The target is a DUF1652 domain-containing protein from an unclassified Pseudomonas.

Target sequence: MFLSALELRNIIESSFLPKRCQCTLSPDLSMTVKVFADGETDQIDLLKTGIDAQQLNGCREINELIATLRSDLQNHYTEPGNTQGMRKAL

Starting minibinder: SLPFLTLKEALDIIEEAKKAGIPLRVAYLLVDAEGDKAIEVDPSEFSDDARAILIAWPEKDENGKEYWQVNLFIFKN

Backbone model:
């Protein structure tokens, strides 16, 4: 494995400072990232689940993940919803 | 393919971006394998061959002007 679970967590969490961030990795290598609202609160500004940590095989993949998470943070994404691609004749 | 850059390679990328006029802010961070948050360090204290990861994303400064935040993570060998 390219990084230990602790190293990966460190990098992801440090890339959201000064905001608090919790990155957790399950035994099946499914990863969850929570970014908290500013201040003394447990309100969450970003919740992303179901990230496949096995696909994080180098700098490029980690960079793409961080960019995606920060874009989602700007949009206050709190969970993977029922994301629809373009719906034809729905 | 190799998952890490060397520290020299990462620093060279940053210098080339600066030469190209890309507005940057760089944080040099030592990764602790024990799970502590990465701490700011002086990259000159590390070997050119140290393992490194370079992460970059766009940000806005206090005046709303865009720059690239660059986090250079350095690992002890």

Every structure and effect on binding here is a computed prediction, not a measurement.

## Mutant 1

The binder's F4 rests on target F2 and L3, its F73 on target I11 and S14, and its F75 on target L3, E7 and I11. What do F4→P, F73→R and F75→Y do?

The modelled interface deteriorates sharply, and no reliable pose emerges. Arginine's charge may suit the greasy I11 poorly, though any of the swaps could contribute.

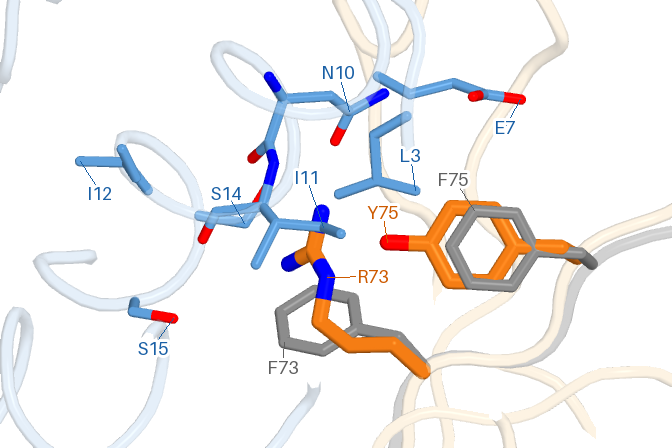
F73→R and F75→Y laid onto the earlier pose near target L3, I11 and S14, with old side chains gray, new ones orange and target residues blue. Each close-up shows one of several predicted models, with close polar atoms joined by dashes; the text goes by what most predictions agree on, which may be fewer bonds.

## Mutant 2

Binder A56 hydrogen-bonds through its backbone to target N63. How does A56→G fare with F4→I, beside target F2 and L3?

Predicted affinity is lower. I4 keeps only target F2, the bond from position 56 disappears, and binder P3 loses its hold on target F2 and C59. Flexible glycine may loosen the strand.

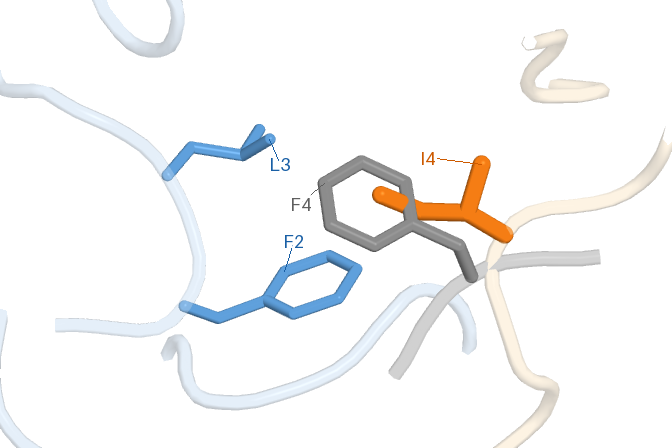
F4→I beside target F2 and L3.

## Mutant 3

Binder P3 touches target F2 and shares a backbone hydrogen bond with target C59, which binder A52 grazes. What follows from P3→F, A52→V and F73→L, the last facing target I11 and S14?

The mutant scores far below the current lead. Without a dependable pose, contacts cannot explain why.

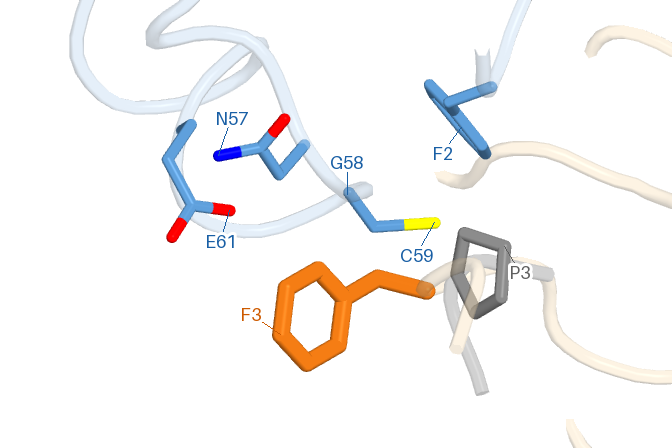
P3→F laid onto the earlier pose near target F2 and C59.

## Mutant 4

Binder L54's backbone bonds to target N63, and binder I55 lies against target I62, N63 and I66. What about L54→Y and I55→T, with P3→V beside target F2 and C59?

This comes out behind in the prediction. V3 moves to target M1 and N57, Y54 loses the bond, and T55 loses target I62. Threonine may be too small and polar for this hydrophobic patch.

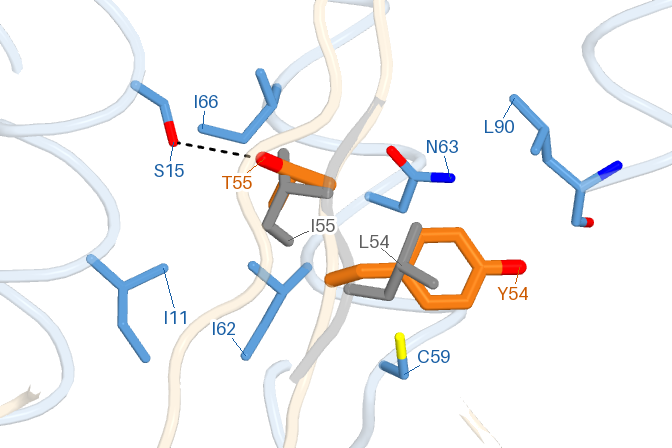
I55→T and L54→Y near target I62, N63 and I66, with the old binder laid onto the new pose.

## Mutant 5

Binder A33 brushes target L6, binder E45 has no lasting contact, and binder F75 covers target L3, E7 and I11. How do A33→P, E45→K and F75→L compare?

The modelled interface improves, making this the current lead. P33 meets target E7, L75 retains only target L3, and binder I22 gains target M86, while K45 stays clear. Proline may steady its loop, but credit cannot be divided.

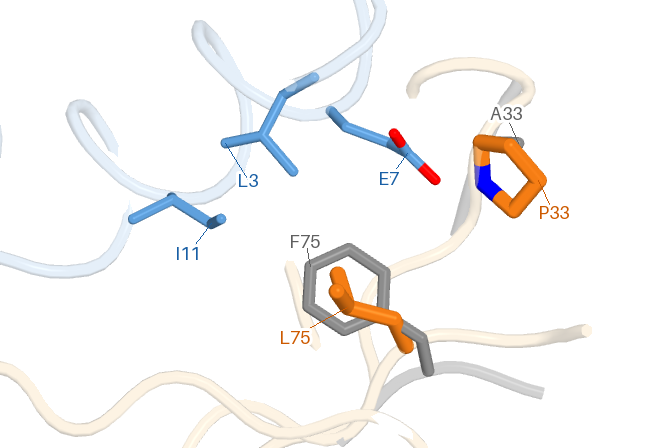
F75→L and A33→P near target L3, E7 and I11, with the old binder laid onto the new pose.

## Mutant 6

Binder D36's backbone bonds to target N10, while binder I55 and W57 together cover target S15, I62, N63, I66 and R70. What results from D36→G, I55→K and W57→Y?

Predicted affinity is much lower, with no trustworthy pose. Placing lysine's charge among the target's isoleucines is one plausible cost.

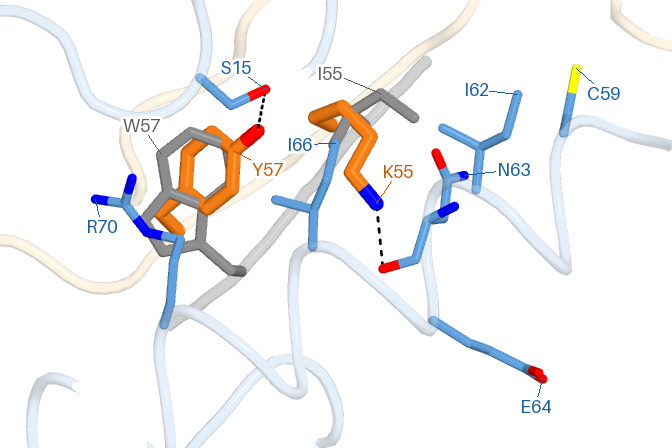
I55→K and W57→Y near target I62, I66 and R70.

## Mutant 7

Binder A38's backbone bonds to target N10, and binder N71 skims target S14 and S15. How do A38→T and N71→T fare with I55→Y, facing target I62, N63 and I66?

The trio is predicted to be very harmful, and its placement is uncertain. Tyrosine may be too bulky at 55.

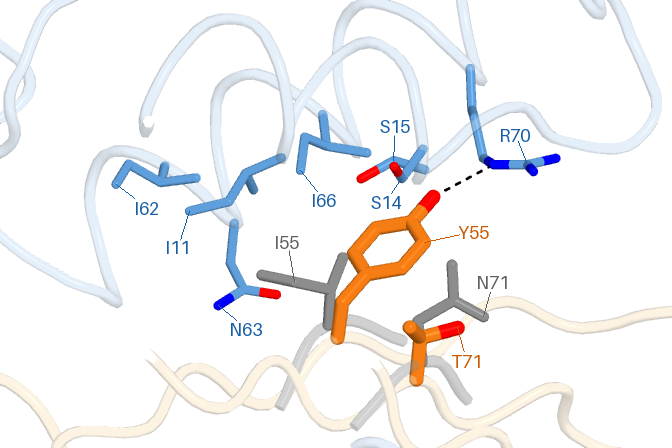
I55→Y and N71→T near target S14, S15, I62 and I66.

## Mutant 8

Binder L2 has no stable partner, binder I55 meets target I62, N63 and I66, and binder F73 meets target I11 and S14. What do L2→G, I55→L and F73→Y bring?

They come out ahead in the prediction and join the current lead. Y73 still presses on target I11 and now hydrogen-bonds to its backbone and to target S14. L55 keeps target I62 and N63, though binder contacts with target M86 and the A38 bond vanish. The added hydroxyl is a likely, but unisolated, source of the gain.

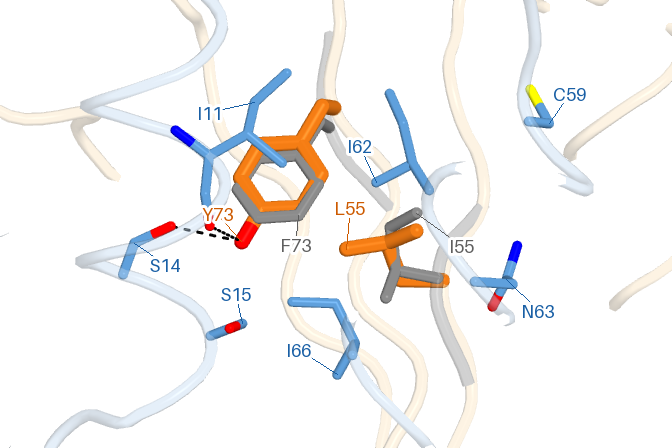
I55→L and F73→Y near target I11, S14, I62 and N63.

## Mutant 9

Binder I39 and E40 make no persistent contact, and binder L75 sits on target L3. Where do I39→E, E40→S and L75→I land?

They score far below the current lead. I75 only grazes the target, and binder D36 loses its bond to target N10. Isoleucine's shape may fit poorly, or replacing I39 may unsettle the loop.

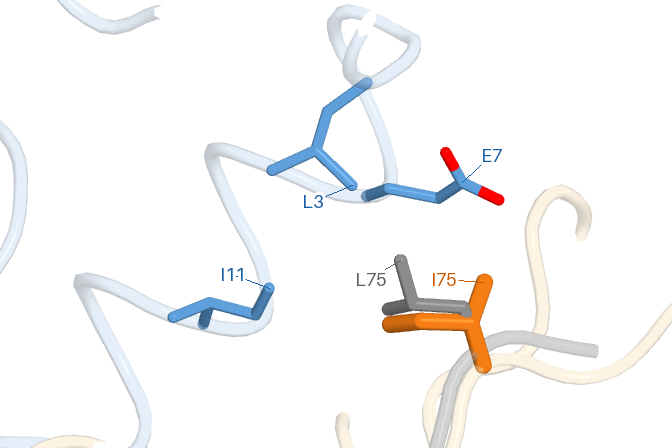
L75→I near target L3, E7 and I11.

## Mutant 10

Binder P3 touches target F2, binder L5 target C59, and binder W57 target S15 and R70. What happens with P3→Q, L5→D and W57→E?

The modelled interface deteriorates greatly. E57 forms a salt bridge with target R70 but leaves target S15, while Q3 and D5 make only glancing contact. The charge pair apparently cannot repay the lost hydrophobic packing.

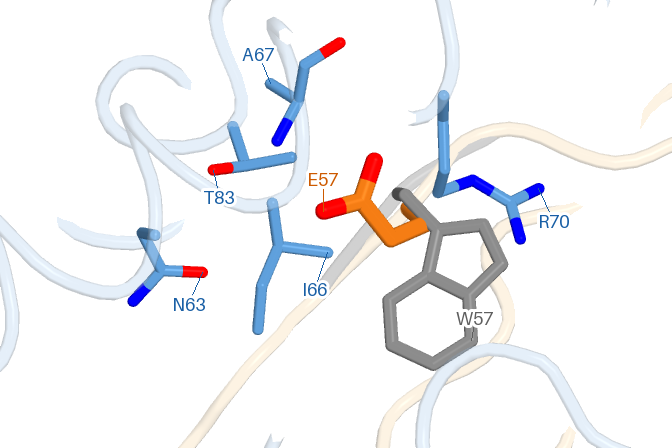
W57→E near target I66 and R70, with the old binder laid onto the new pose.

## Mutant 11

Binder F4 contacts target F2 and L3, binder K37 brushes target N10 and E13, and binder E59 pairs with target R70. What is the effect of F4→Y, K37→P and E59→N?

Predicted affinity is lower. Y4 bonds to target F2's backbone but leaves target L3. Neutral N59 loses the salt bridge and binder L54 loses its bond to target N63, both plausible costs.

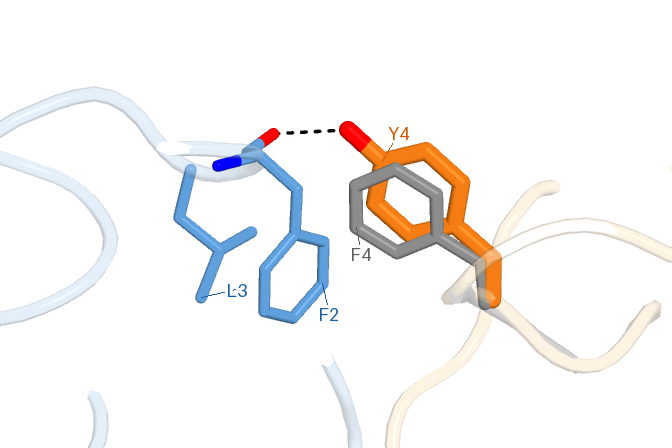
F4→Y beside target F2 and L3, with the old binder laid onto the new pose.

## Mutant 12

Binder D32 skims target N10, binder P33 touches target E7, and binder L55 meets target I62 and N63. How do D32→E, P33→F and L55→M perform?

They fall far behind in the prediction. M55 additionally reaches target I11 and I66, but F33 moves to target S4 and binder L54's bond to target N63 breaks. Broader packing may not offset those disturbances.

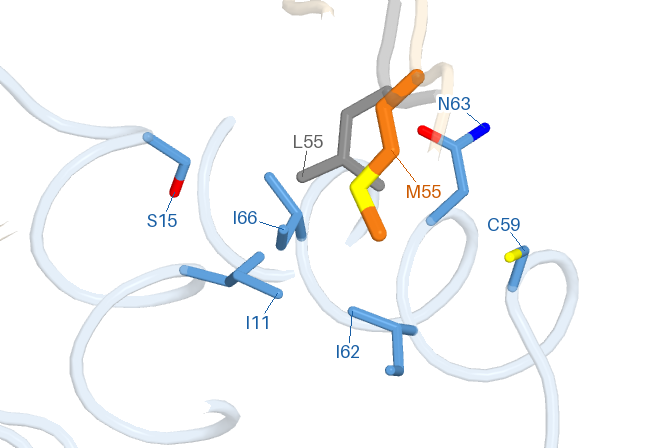
L55→M among target I11, I62, N63 and I66.

## Mutant 13

Binder A38 lightly touches target N10 and S14, binder R51 grazes target E7, and binder L75 rests on target L3. What of A38→L, R51→E and L75→E?

Predicted affinity is far lower. The binder shifts, with L38 meeting target E7, and E51 and E75 bonding to the backbones of target R60 and C59 respectively. Binder V31 and I53 lose target I11 and L3, suggesting that this hydrophobic surface disfavors added charge.

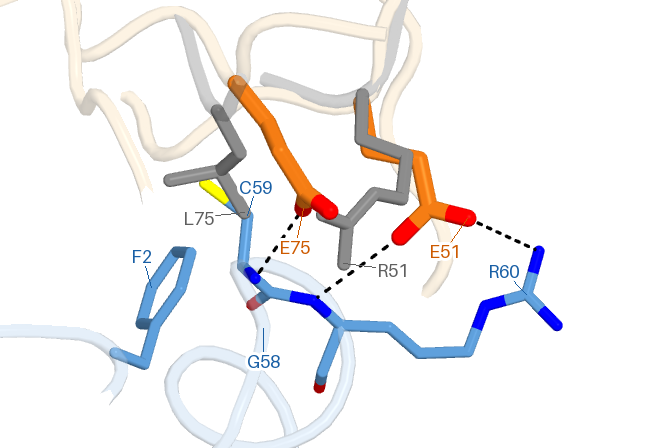
L75→E and R51→E near target F2, C59 and R60, with the old binder laid onto the new pose.

## Mutant 14

Binder F4 meets target F2 and L3, binder I53 target L3 and C59, and binder L54's backbone target N63. What do F4→P, I53→L and L54→Y change?

Together they are predicted to be harmless, and the current lead stays. P4 keeps only target F2, L53 adds target F2 and I11, and Y54 preserves the backbone bond. Packing gains may balance losses, and the results of mutants 1 and 4 may owe more to their other swaps.

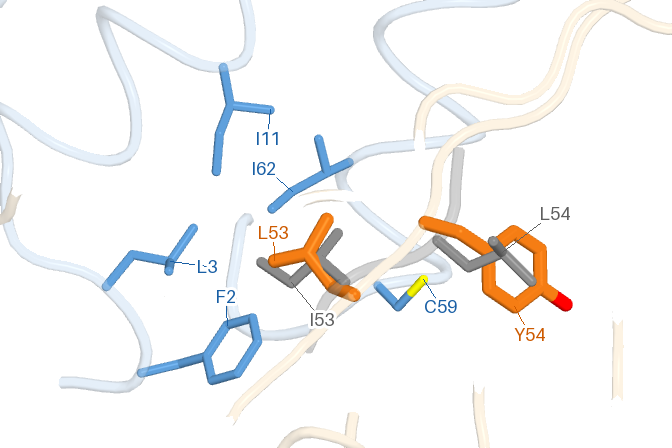
I53→L and L54→Y near target F2, L3, I11 and C59.

## Mutant 15

Binder P33 lies against target E7, and binder N71 skims target S14 and S15. How do P33→E and N71→Q fare?

The pair scores below the current lead. Q71 hardly touches the target, while E33 sits close to target E7, where like charges probably repel.

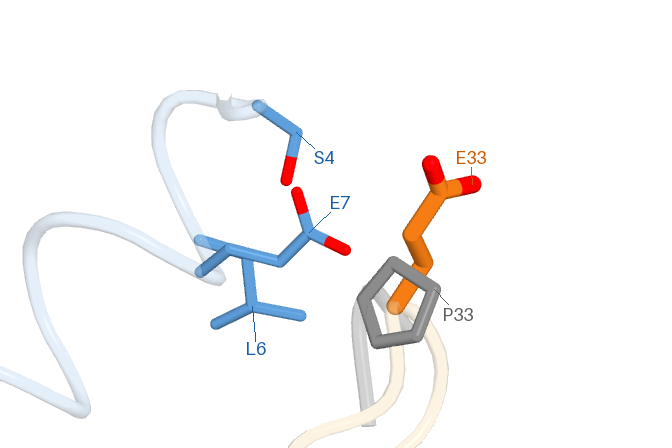
P33→E near target S4, L6 and E7.

## Mutant 16

Binder D32 and G35 both brush target N10. What comes of D32→T and G35→A?

Predicted affinity is higher, and this becomes the current lead. T32 grazes target E7, and A35 takes over the backbone bond to target N10 from binder D36. Removing negative charge near target E7 or stiffening the loop could explain it.

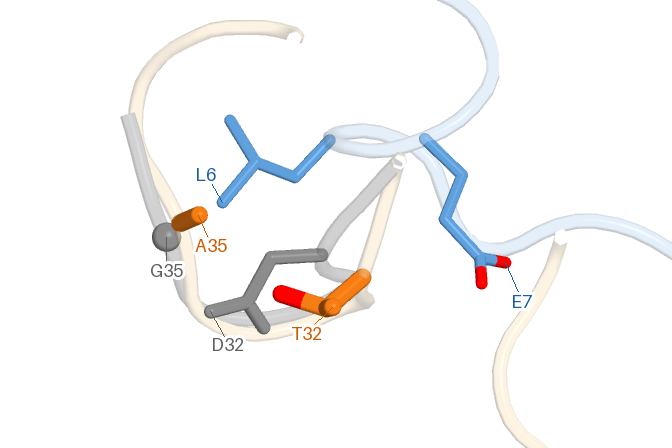
G35→A and D32→T near target L6 and E7, with the old binder laid onto the new pose.

## Mutant 17

Binder K37 skims target N10, binder V70 has no regular contact, and binder Y73 bonds to target I11 and S14. What follows from K37→H, V70→Y and Y73→H?

The modelled interface deteriorates steeply. The pose moves, H73 keeps no stable contact, and binder I53 leaves target L3. Histidine may be too short to replace tyrosine, though bulky Y70 could also interfere.

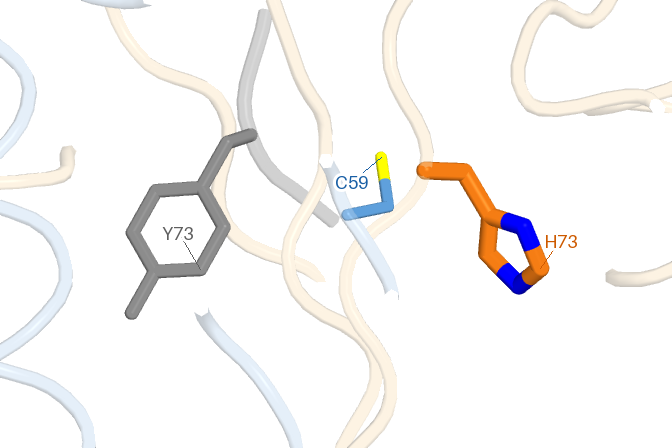
Y73→H with target C59 drawn, and the old binder laid onto the new pose.

## What the predictions favor

The best design is mutant 16, with a confidently modelled interface that scores far above the start. It carries L2→G, D32→T, A33→P, G35→A, E45→K, I55→L, F73→Y and F75→L.

Final sequence: SGPFLTLKEALDIIEEAKKAGIPLRVAYLLVTPEADKAIEVDPSKFSDDARAILLAWPEKDENGKEYWQVNLYILKN

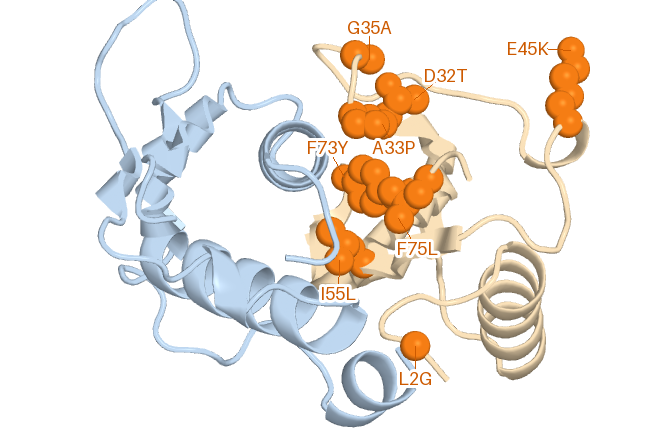
The final complex, with the target pale blue, the binder pale orange and side chains differing from the start as orange spheres.

The predictions favor hydrophobic side chains at binder positions 3, 4, 5, 31, 53 and 75, covering target F2, L3, I11 and C59, with leucine preferred at 75. Along the binder's second strand, they favor backbone bonds from 54 and 56 to target N63, leucine at 55 against target I62, and W57 and acidic E59 against target R70. Tyrosine at binder 73 offers target I11 and S14 both packing and hydrogen bonding. Small, uncharged binder residues at 32, 33 and 35 suit target E7 and N10.

They disfavor charges at binder 55, 73 and 75, acid beside target E7, and giving up established packing or backbone bonds for new contacts. Since every mutant combines swaps, each single-position preference remains an inference.